This site on an alpha/beta hydrolase from Pseudomonadota poses a problem of mixed chemistry. Glycine-rich loops with exposed backbone lie close to aromatic, aliphatic and charged side chains, so a binder has to cover nonpolar surface while finding partners for the polar groups it buries.

Target sequence: MSSAVALRVPFEGRELHADTLSGDSPLHLFGIHGGGASNRSVWDGLRQSLRQRGVGSTALDCVGHGQTGGVFADSSLHGRSRQARSVIAHAGVRPTALAGISMGAYNALRLSEELDVQALILIVPGIYTPEAHEVPFGPDFSAIIRRPRSWVDSDAWEILGRFRGRLLVIAGEQDSVIPLEIPERLHAAATRASRRELLVVPGAGHSGLLPVLLDNPAWHASLLECVGLQD

Starting minibinder, 81 residues: MTREEAEALLDEMDDDEAEQFYQLLFMPYDLEKALRAMAPLVRRIYDRLRRRLDEATLFRIFSRYMAERQAEQARRRGRRR

This is the structural model for those sequences.
Amino acid sequence: MSSAVALRVPFEGRELHADTLSGDSPLHLFGIHGGGASNRSVWDGLRQSLRQRGVGSTALDCVGHGQTGGVFADSSLHGRSRQARSVIAHAGVRPTALAGISMGAYNALRLSEELDVQALILIVPGIYTPEAHEVPFGPDFSAIIRRPRSWVDSDAWEILGRFRGRLLVIAGEQDSVIPLEIPERLHAAATRASRRELLVVPGAGHSGLLPVLLDNPAWHASLLECVGLQD
Amino acid sequence: MTREEAEALLDEMDDDEAEQFYQLLFMPYDLEKALRAMAPLVRRIYDRLRRRLDEATLFRIFSRYMAERQAEQARRRGRRR
């Protein structure tokens, strides 16, 4: 059960910590955690469920998080995408699904243009104006995203408008960080997706959605089906 | 306010509260709405810190505080590896 292959990925003078769980399926999930006090362990429940079904996965600790350490302010939205890309390349994996939480959902969404993925799972997704992409996390970044409806000119809408795979967007009904309009617009934008689903979890806030999803048989099934598992 | 004094306030929060504080500083599009939704202790600590620290100083102090906190937690989990 703990047959993870630990990875230490050189990245701009530091080491990113990550791990890969191998499977015997061509399906492979790559997970990107959110901001805050998060790390790759947020994926543990989903990764165990996938592993039990022969599906491998890879997840990283971004700069400022988990075992990678460092300072969050040394990174940015663009930096997190570069970190994920470096881990994918180093691990030698070909993800078929990308999953992200909060700002990690934005990283997953943008990476889907570079990767030929079959699925996107976006959990309490943060979506951002291009102006914020390279601004280091901190007061300048926050000032940009706090502008009224700053996210409206995001590239996310066009990216999802071109996306042809399976899309699952998950929102917390009472999320005080991400307005419900954002997950709704992401779902609406994906007009070419082979499948698209929006789940609004009753009573849920910004944190702790994955355990709730995994404990509900129907929502658990939605996650597995999005990844590409039937039934 | 010194860094040590600020960190003493941050230490009053449990892990869930520290997560809310982190989200408050970096994530919301609407800070006022986010503040109203936070635990009472998180709101009080945020208000106390902002009365004494500008936002840039608070971001720097908290970022380093959380990086050290997360690194310590990761060392405990990875201690035998």
């Amino acid at each position: 059960m703990s047959s993870a292959v630990a990875l230490r990925v050189p990245f701009e003078g530091r080491e990113l910590h990550a791990d890969t769980l191998s499977g015997d399926s061509p399906l492979h999930l790559f997970g990107i955690h959110g901001g805050g006090a998060s790390n790759r362990s947020v994926w543990d429940g989903l990764r165990q469920s996938l592993r039990q079904r022969g599906v491998g996965s890879t997840a990283l600790d971004c700069v400022g998080h988990g075992q990678t350490g460092g300072v969050f302010a040394d990174s940015s939205l663009h930096g997190r995408s570069r970190q994920a890309r470096s881990v994918i390349a180093h691990a030698g994996v070909r993800p078929t699904a990308l999953a992200g939480i909060s700002m990690g959902a934005y990283n997953a969404l943008r990476l889907s243009e570079e990767l030929d993925v079959q699925a996107l799972i976006l959990i309490v997704p943060g979506i951002y104006t291009p102006e914020a992409h390279e601004v280091p996390f901190g007061p300048d970044f926050s000032a940009i995203i706090r502008r009224p409806r700053s996210w409206v000119d995001s590239d996310a809408w066009e990216i999802l408008g071109r996306f042809r795979g399976r899309l699952l967007v998950i929102a917390g009904e009472q999320d005080s960080v991400i307005p419900l309009e954002i997950p709704e617009r992401l779902h609406a934008a994906a007009t070419r997706a082979s499948r698209r689903e929006l789940l609004v979890v009753p009573g849920a806030g910004h944190s702790g959605l994955l355990p709730v999803l995994l404990d509900n048989p129907a929502w658990h099934a939605s996650l597995l089906e999005c990844v590409g598992l039937q039934d | 306010m010194t860094r040590e004094e600020a960190e003493a306030l941050l230490d009053e929060m449990d892990d869930d509260e520290a997560e809310q504080f982190y989200q408050l500083l970096f994530m919301p599009y609407d800070l006022e709405k986010a503040l109203r939704a936070m635990a009472p202790l998180v709101r009080r600590i945020y208000d106390r810190l902002r009365r004494r620290l500008d936002e840039a100083t608070l971001f720097r102090i908290f970022s380093r505080y959380m990086a050290e906190r997360q690194a310590e937690q990761a060392r405990r989990r990875g201690r035998r590896r």

All structures and binding effects described here are computed, and none is measured. The starting design meets the target mainly through helix 2, the loop that follows it, and helix 5. Each variant is built on the parent sequence, meaning the best design up to that point, and is compared with it.

## M27E

Against the parent sequence, M27E is predicted to make a better binder. In the loop after helix 2, the binder's M27 packs on target G35. The glutamate instead hydrogen bonds to target S102 and H206, while binder E19 stops packing on target A37. A serine hydroxyl and a histidine ring are good partners for a carboxylate, so the gain probably comes from satisfying polar groups that methionine leaves unpaired. M27E is carried forward.

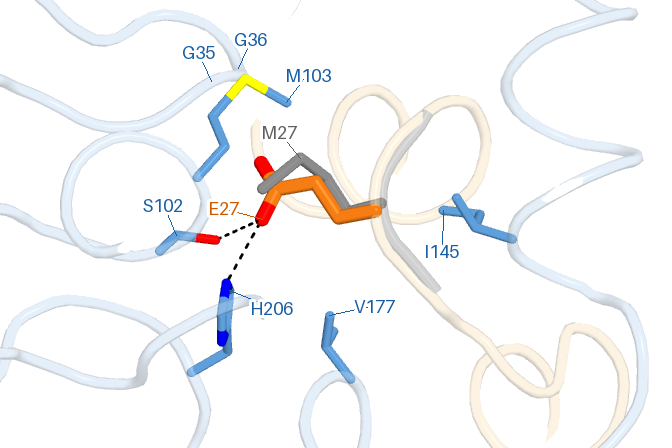
M27E near target G35, S102 and H206, with the old side chain in gray, the new one in orange and target residues in blue. Here and below, any dashes link polar atoms that lie close in one sampled model; the text goes by what most predictions agree on, which may be fewer bonds.

## F59W

With F59W installed, the design is expected to be an inferior binder. On helix 5, the binder's F59 packs on target G138, P139 and S142. Tryptophan keeps G138 and P139 and reaches target F72, but loses S142. The larger ring system may sit less well along this stretch, and the new aromatic contact does not appear to compensate. The parent sequence keeps F59.

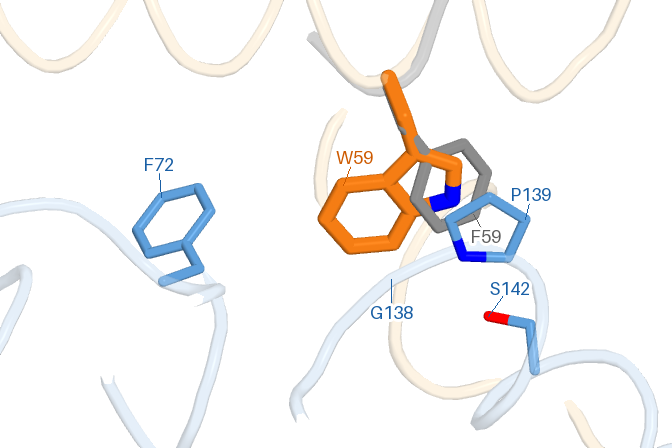
F59W with target F72, G138, P139 and S142.

## E19M+F26A

For the E19M+F26A variant, the modelled interface binds far worse. Both positions lie on the binder's helix 2. E19 hydrogen bonds to the backbone of target A37, whereas methionine only packs on that residue. F26 rests against target F72 and F137, and alanine is left with glancing contacts to F72, M103, F141 and I145. The backbone hydrogen bond from binder L25 to target R146 also goes. Emptying an aromatic cluster is a plausible cost, but it cannot be separated from the change at position 19. Neither edit is kept.

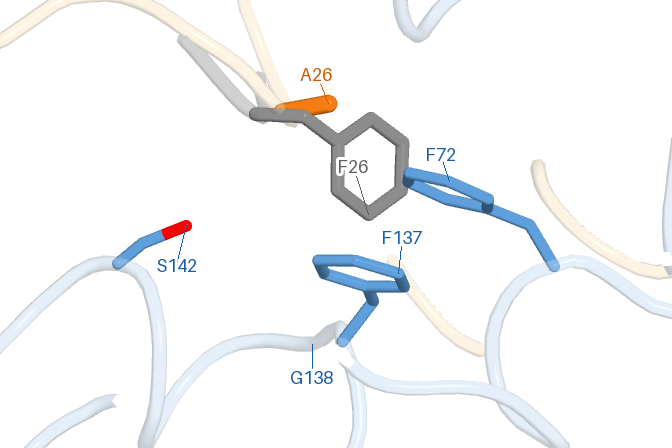
F26A with target F72, F137, G138 and S142.

## E27D

Following E27D, the complex is predicted to be much less stable. The binder's aspartate loses the hydrogen bonds that glutamate makes to target S102 and H206, and only grazes target M103, I145 and V177. Elsewhere, binder F59 replaces F26 on target F137, and binder L31 leaves target R146. The charge is the same but the side chain is one methylene shorter, which suggests that reach is critical: a carboxylate that stops short is stranded among nonpolar groups. E27 stays.

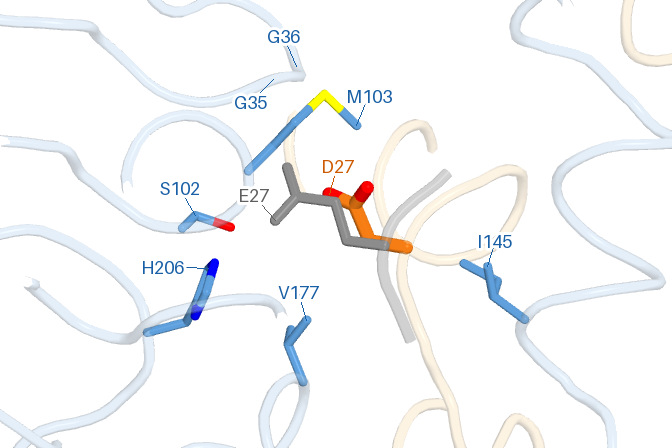
E27D with target S102, M103, I145, V177 and H206.

## A56M

A56M is predicted to leave the binder poorer than the parent sequence. The binder's A56, on helix 5, hardly meets target P139, and methionine packs against it. Binder Q23 gains target V177 and binder F59 gains target A73 and F137, but binder F26 and L31 lose their packing on target F137 and R146, respectively. The added bulk may shift neighbouring side chains out of better positions. The edit is dropped.

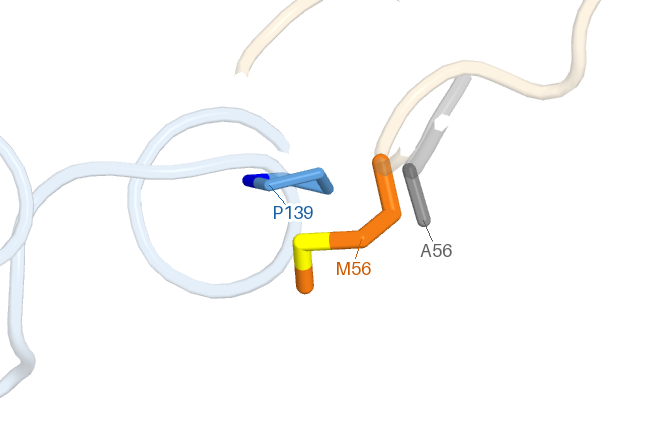
A56M beside target P139.

## A56Y

With A56Y in place, the design is computed to be an inferior binder. The binder's tyrosine packs on target P139 and D140 and hydrogen bonds to D140, and binder F59 again picks up target A73 and F137. No contact is lost, so the contacts do not explain the result. Since methionine and tyrosine both fare worse than alanine, a small residue may simply let helix 5 settle better. A56 stays.

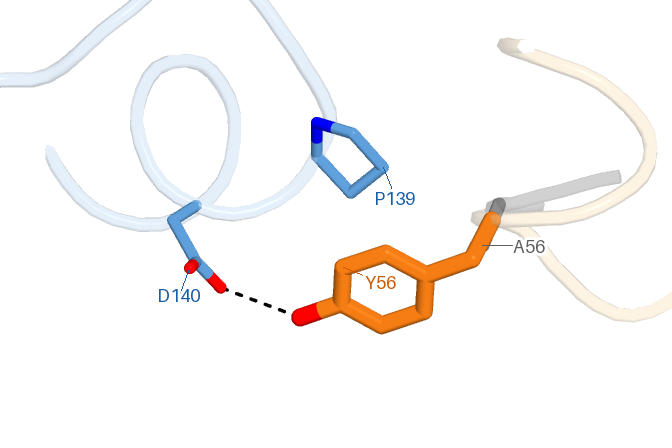
A56Y beside target P139 and D140.

## Y29D

For the Y29D variant, predicted binding is far worse. The binder's loop residue Y29 packs among target I145, W151, I178, P179 and I182, and hydrogen bonds to the backbone of target I127. Aspartate does neither, and merely brushes target I145, R146, R149 and W151. Binder Y22, Q23 and M66 gain packing on target G35, V177 and G36, respectively, without rescuing the design. A short, charged side chain probably leaves the hydrophobic pocket empty and its backbone partner unmet. Y29 is retained.

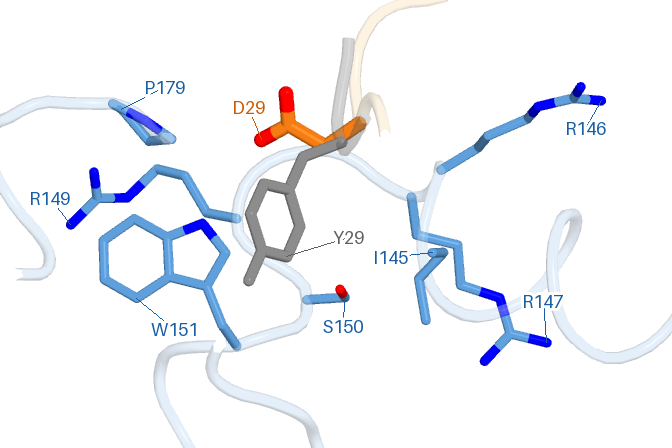
Y29D with target I145, R146, R149, W151 and P179.

## L25S

Following L25S, the modelled complex is much less stable. Position 25, on the binder's helix 2, hydrogen bonds through its backbone to target S142 and R146, and still does so as serine. The changes appear next door: binder F26 trades target F137 for G35 and F141, binder F59 gains F137, and binder E27 loses its hydrogen bond to target S102. Leucine may therefore act indirectly, supporting the helix end that positions F26 and E27. Serine is both smaller and less inclined to form a helix. The parent sequence is unchanged.

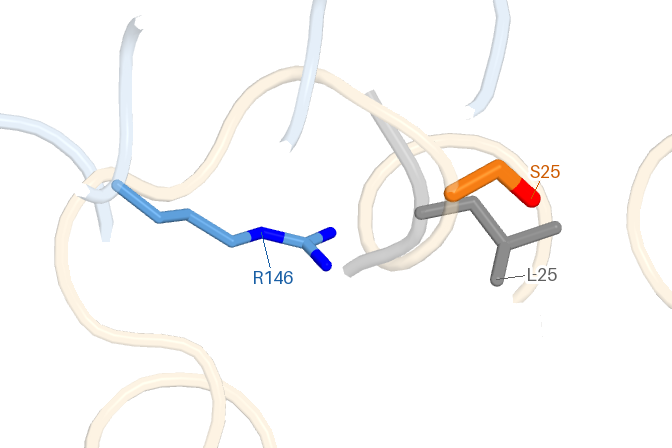
L25S next to target R146.

## L25Q+F26L

Against the parent sequence, L25Q+F26L is predicted to give a poorer binder. With glutamine at binder position 25, the backbone keeps its hydrogen bond to target S142 but loses the one to R146. Leucine at position 26 still packs on target F72 and F137 and adds G138. Binder E19 and F59 gain packing on target A37 and F72, respectively, and binder E27 gains a hydrogen bond to the backbone of target G35. The drop fits a preference for leucine at 25, though losing the aromatic ring at 26 could also be responsible. Both edits are dropped.

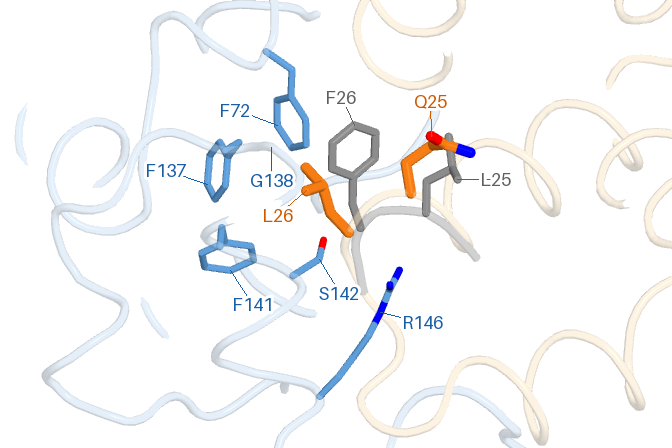
L25Q+F26L with target F72, F137, G138, S142 and R146.

## F59Y

With F59Y installed, the design is expected to be a superior binder. The binder's tyrosine keeps the packing on target G138, P139 and S142, and adds hydrogen bonds to S142 and R146. Binder E27 also gains a hydrogen bond to the backbone of target G35. Unlike tryptophan, tyrosine preserves the shape of the original ring, and the likely benefit is a hydroxyl placed where polar partners are available. F59Y joins the parent sequence.

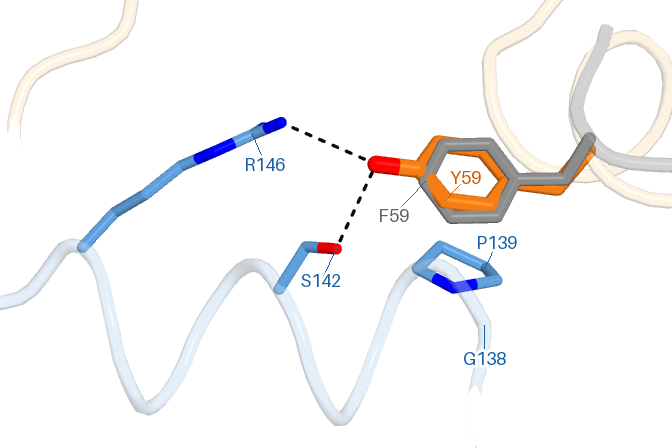
F59Y with target G138, P139, S142 and R146.

## A74R

For the A74R variant, the interface is predicted to bind about the same. Farther along helix 5, the binder's A74 packs on target G66 and Q67. Arginine keeps the Q67 contact and hydrogen bonds to the backbone of G66, while binder E27 loses its bond to the backbone of target G35. These changes may offset each other, or a hydrogen bond from a flexible side chain may be worth little here. The edit is not adopted.

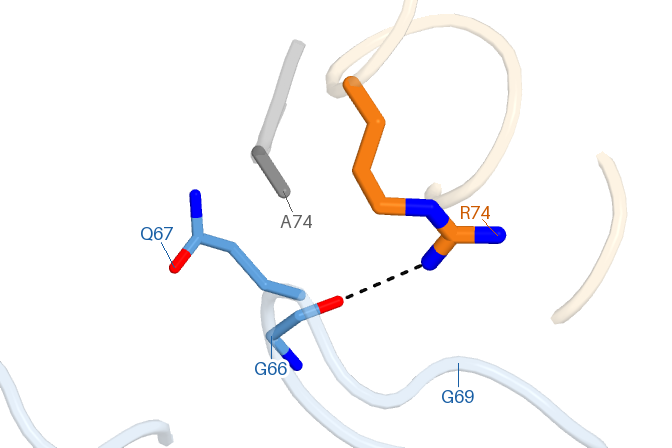
A74R with target G66, Q67 and G69.

## Y22H+S63D

Following Y22H+S63D, the complex is computed to be more stable. On the binder's helix 2, histidine retains the packing of Y22 on target G36 and F72 and adds a hydrogen bond to the backbone of G36. On helix 5, S63 only skims target V71, whereas aspartate packs on V71 and F72 and hydrogen bonds to the backbone of F72 and A73. Binder E27 also gains packing on target G35.

Backbone NH groups at the start of a helix are classic partners for aspartate, and histidine combines a flat ring with hydrogen bonding. Either edit could account for the gain, and both are carried forward.

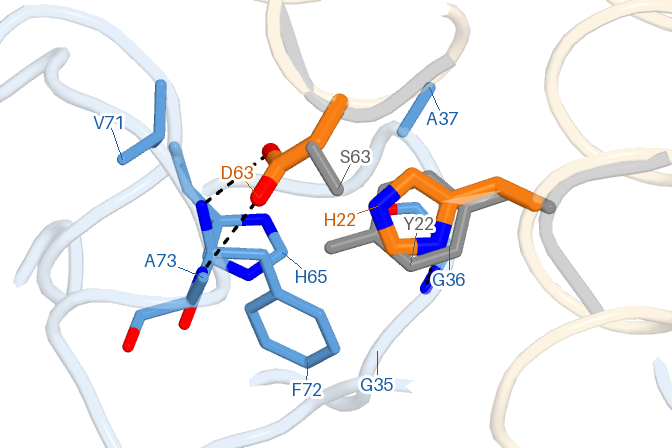
Y22H+S63D with target G36, V71, F72 and A73.

## Q70T

Q70T is predicted to leave binding about level with the parent sequence. On helix 5, the binder's Q70 hydrogen bonds to the backbone of target G64 and G66 and packs on target H65. The shorter threonine only packs on G66. Giving up these bonds costs little, perhaps because water can replace them. The parent sequence keeps Q70.

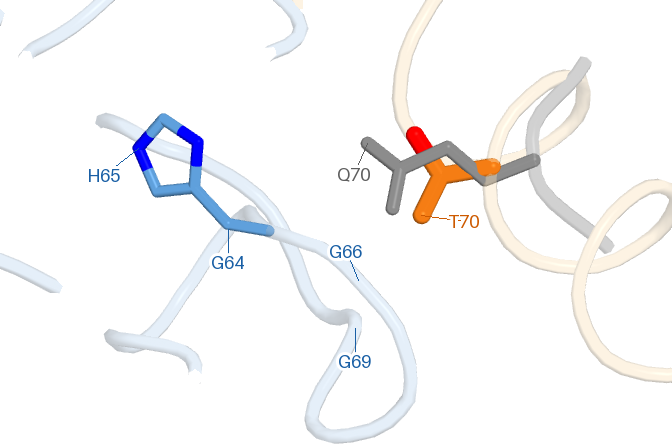
Q70T with target G64, H65 and G66.

## H22L+K33G

With H22L+K33G installed, the design is expected to be a far inferior binder. Leucine at binder position 22 packs on target A37, giving up the histidine's packing on target G36 and F72 and its hydrogen bond to the G36 backbone. On helix 3, binder K33 packs on target S176, while glycine makes no lasting contact. Binder Y59 also stops packing on target S142. Position 22 may need a flat ring, and glycine may loosen helix 3, but the effects cannot be told apart. Neither edit is kept.

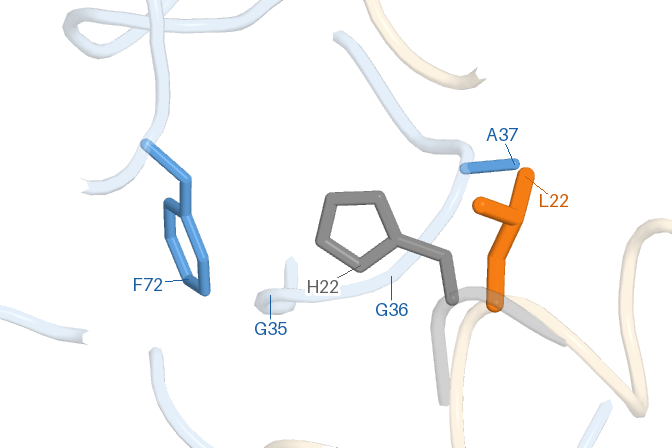
H22L with target G35, G36, A37 and F72.

## Y29W+Y59F

For the Y29W+Y59F variant, modelled binding is far worse. Tryptophan at binder position 29 still packs on target I145, W151 and I178, but exchanges P179 and I182 for G126 and Y128 and loses the hydrogen bond to the I127 backbone. Phenylalanine at position 59 keeps its packing but loses the hydrogen bonds to target S142 and R146. Binder Q23 and Q70 gain target V177 and A37, respectively, and binder E27 stops packing on target G35. Y59F reverses an earlier gain and probably contributes, while the cost of Y29W alone is unknown. Both tyrosines stay.

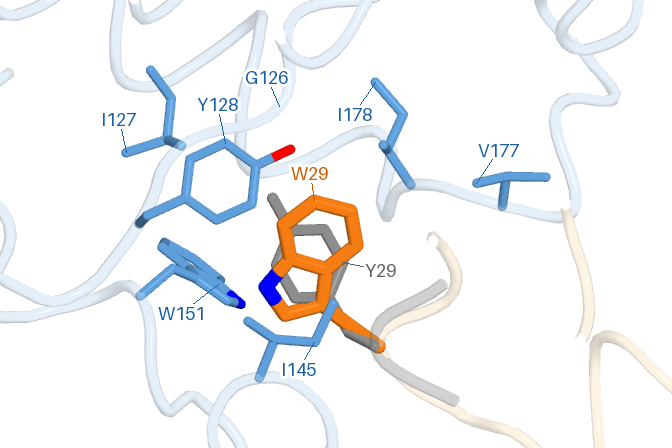
Y29W with target G126, I127, Y128, I145, W151 and I178.

## The resulting design

The best design overall carries Y22H+M27E+F59Y+S63D. It is predicted to bind far better than the starting design, and its interface is modelled with confidence.

Final sequence: MTREEAEALLDEMDDDEAEQFHQLLFEPYDLEKALRAMAPLVRRIYDRLRRRLDEATLYRIFDRYMAERQAEQARRRGRRR

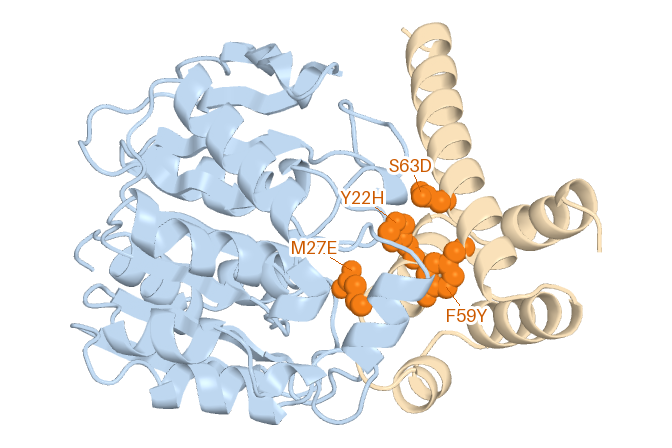
The whole final complex, with the target in pale blue, the binder in pale orange and side chains that differ from the start as orange spheres.

## What this target wants

The predictions favor an interface centred on the end of the binder's helix 2 and the following loop. Position 27 calls for a glutamate, long enough to reach target S102 and H206. Position 29 suits a tyrosine that fills the pocket around target W151 and bonds to the I127 backbone. Leucine is preferred at 25, apparently as structural support, and phenylalanine at 26 against target F72 and F137, although 26 is only tested alongside other edits.

On helix 5, the predictions favor tyrosine at 59, pairing with target S142 and R146, and a small residue at 56. Histidine at 22 and aspartate at 63 are favored as a pair, both engaging target backbone. Binder positions 70 and 74 appear tolerant.

The changes to avoid are aspartate at 27 or 29, serine at 25, bulky side chains at 56 and tryptophan at 59. Extra contacts alone do not reliably improve predicted binding. The gains come with polar groups that reach a specific partner on the target while the aromatic packing stays in place.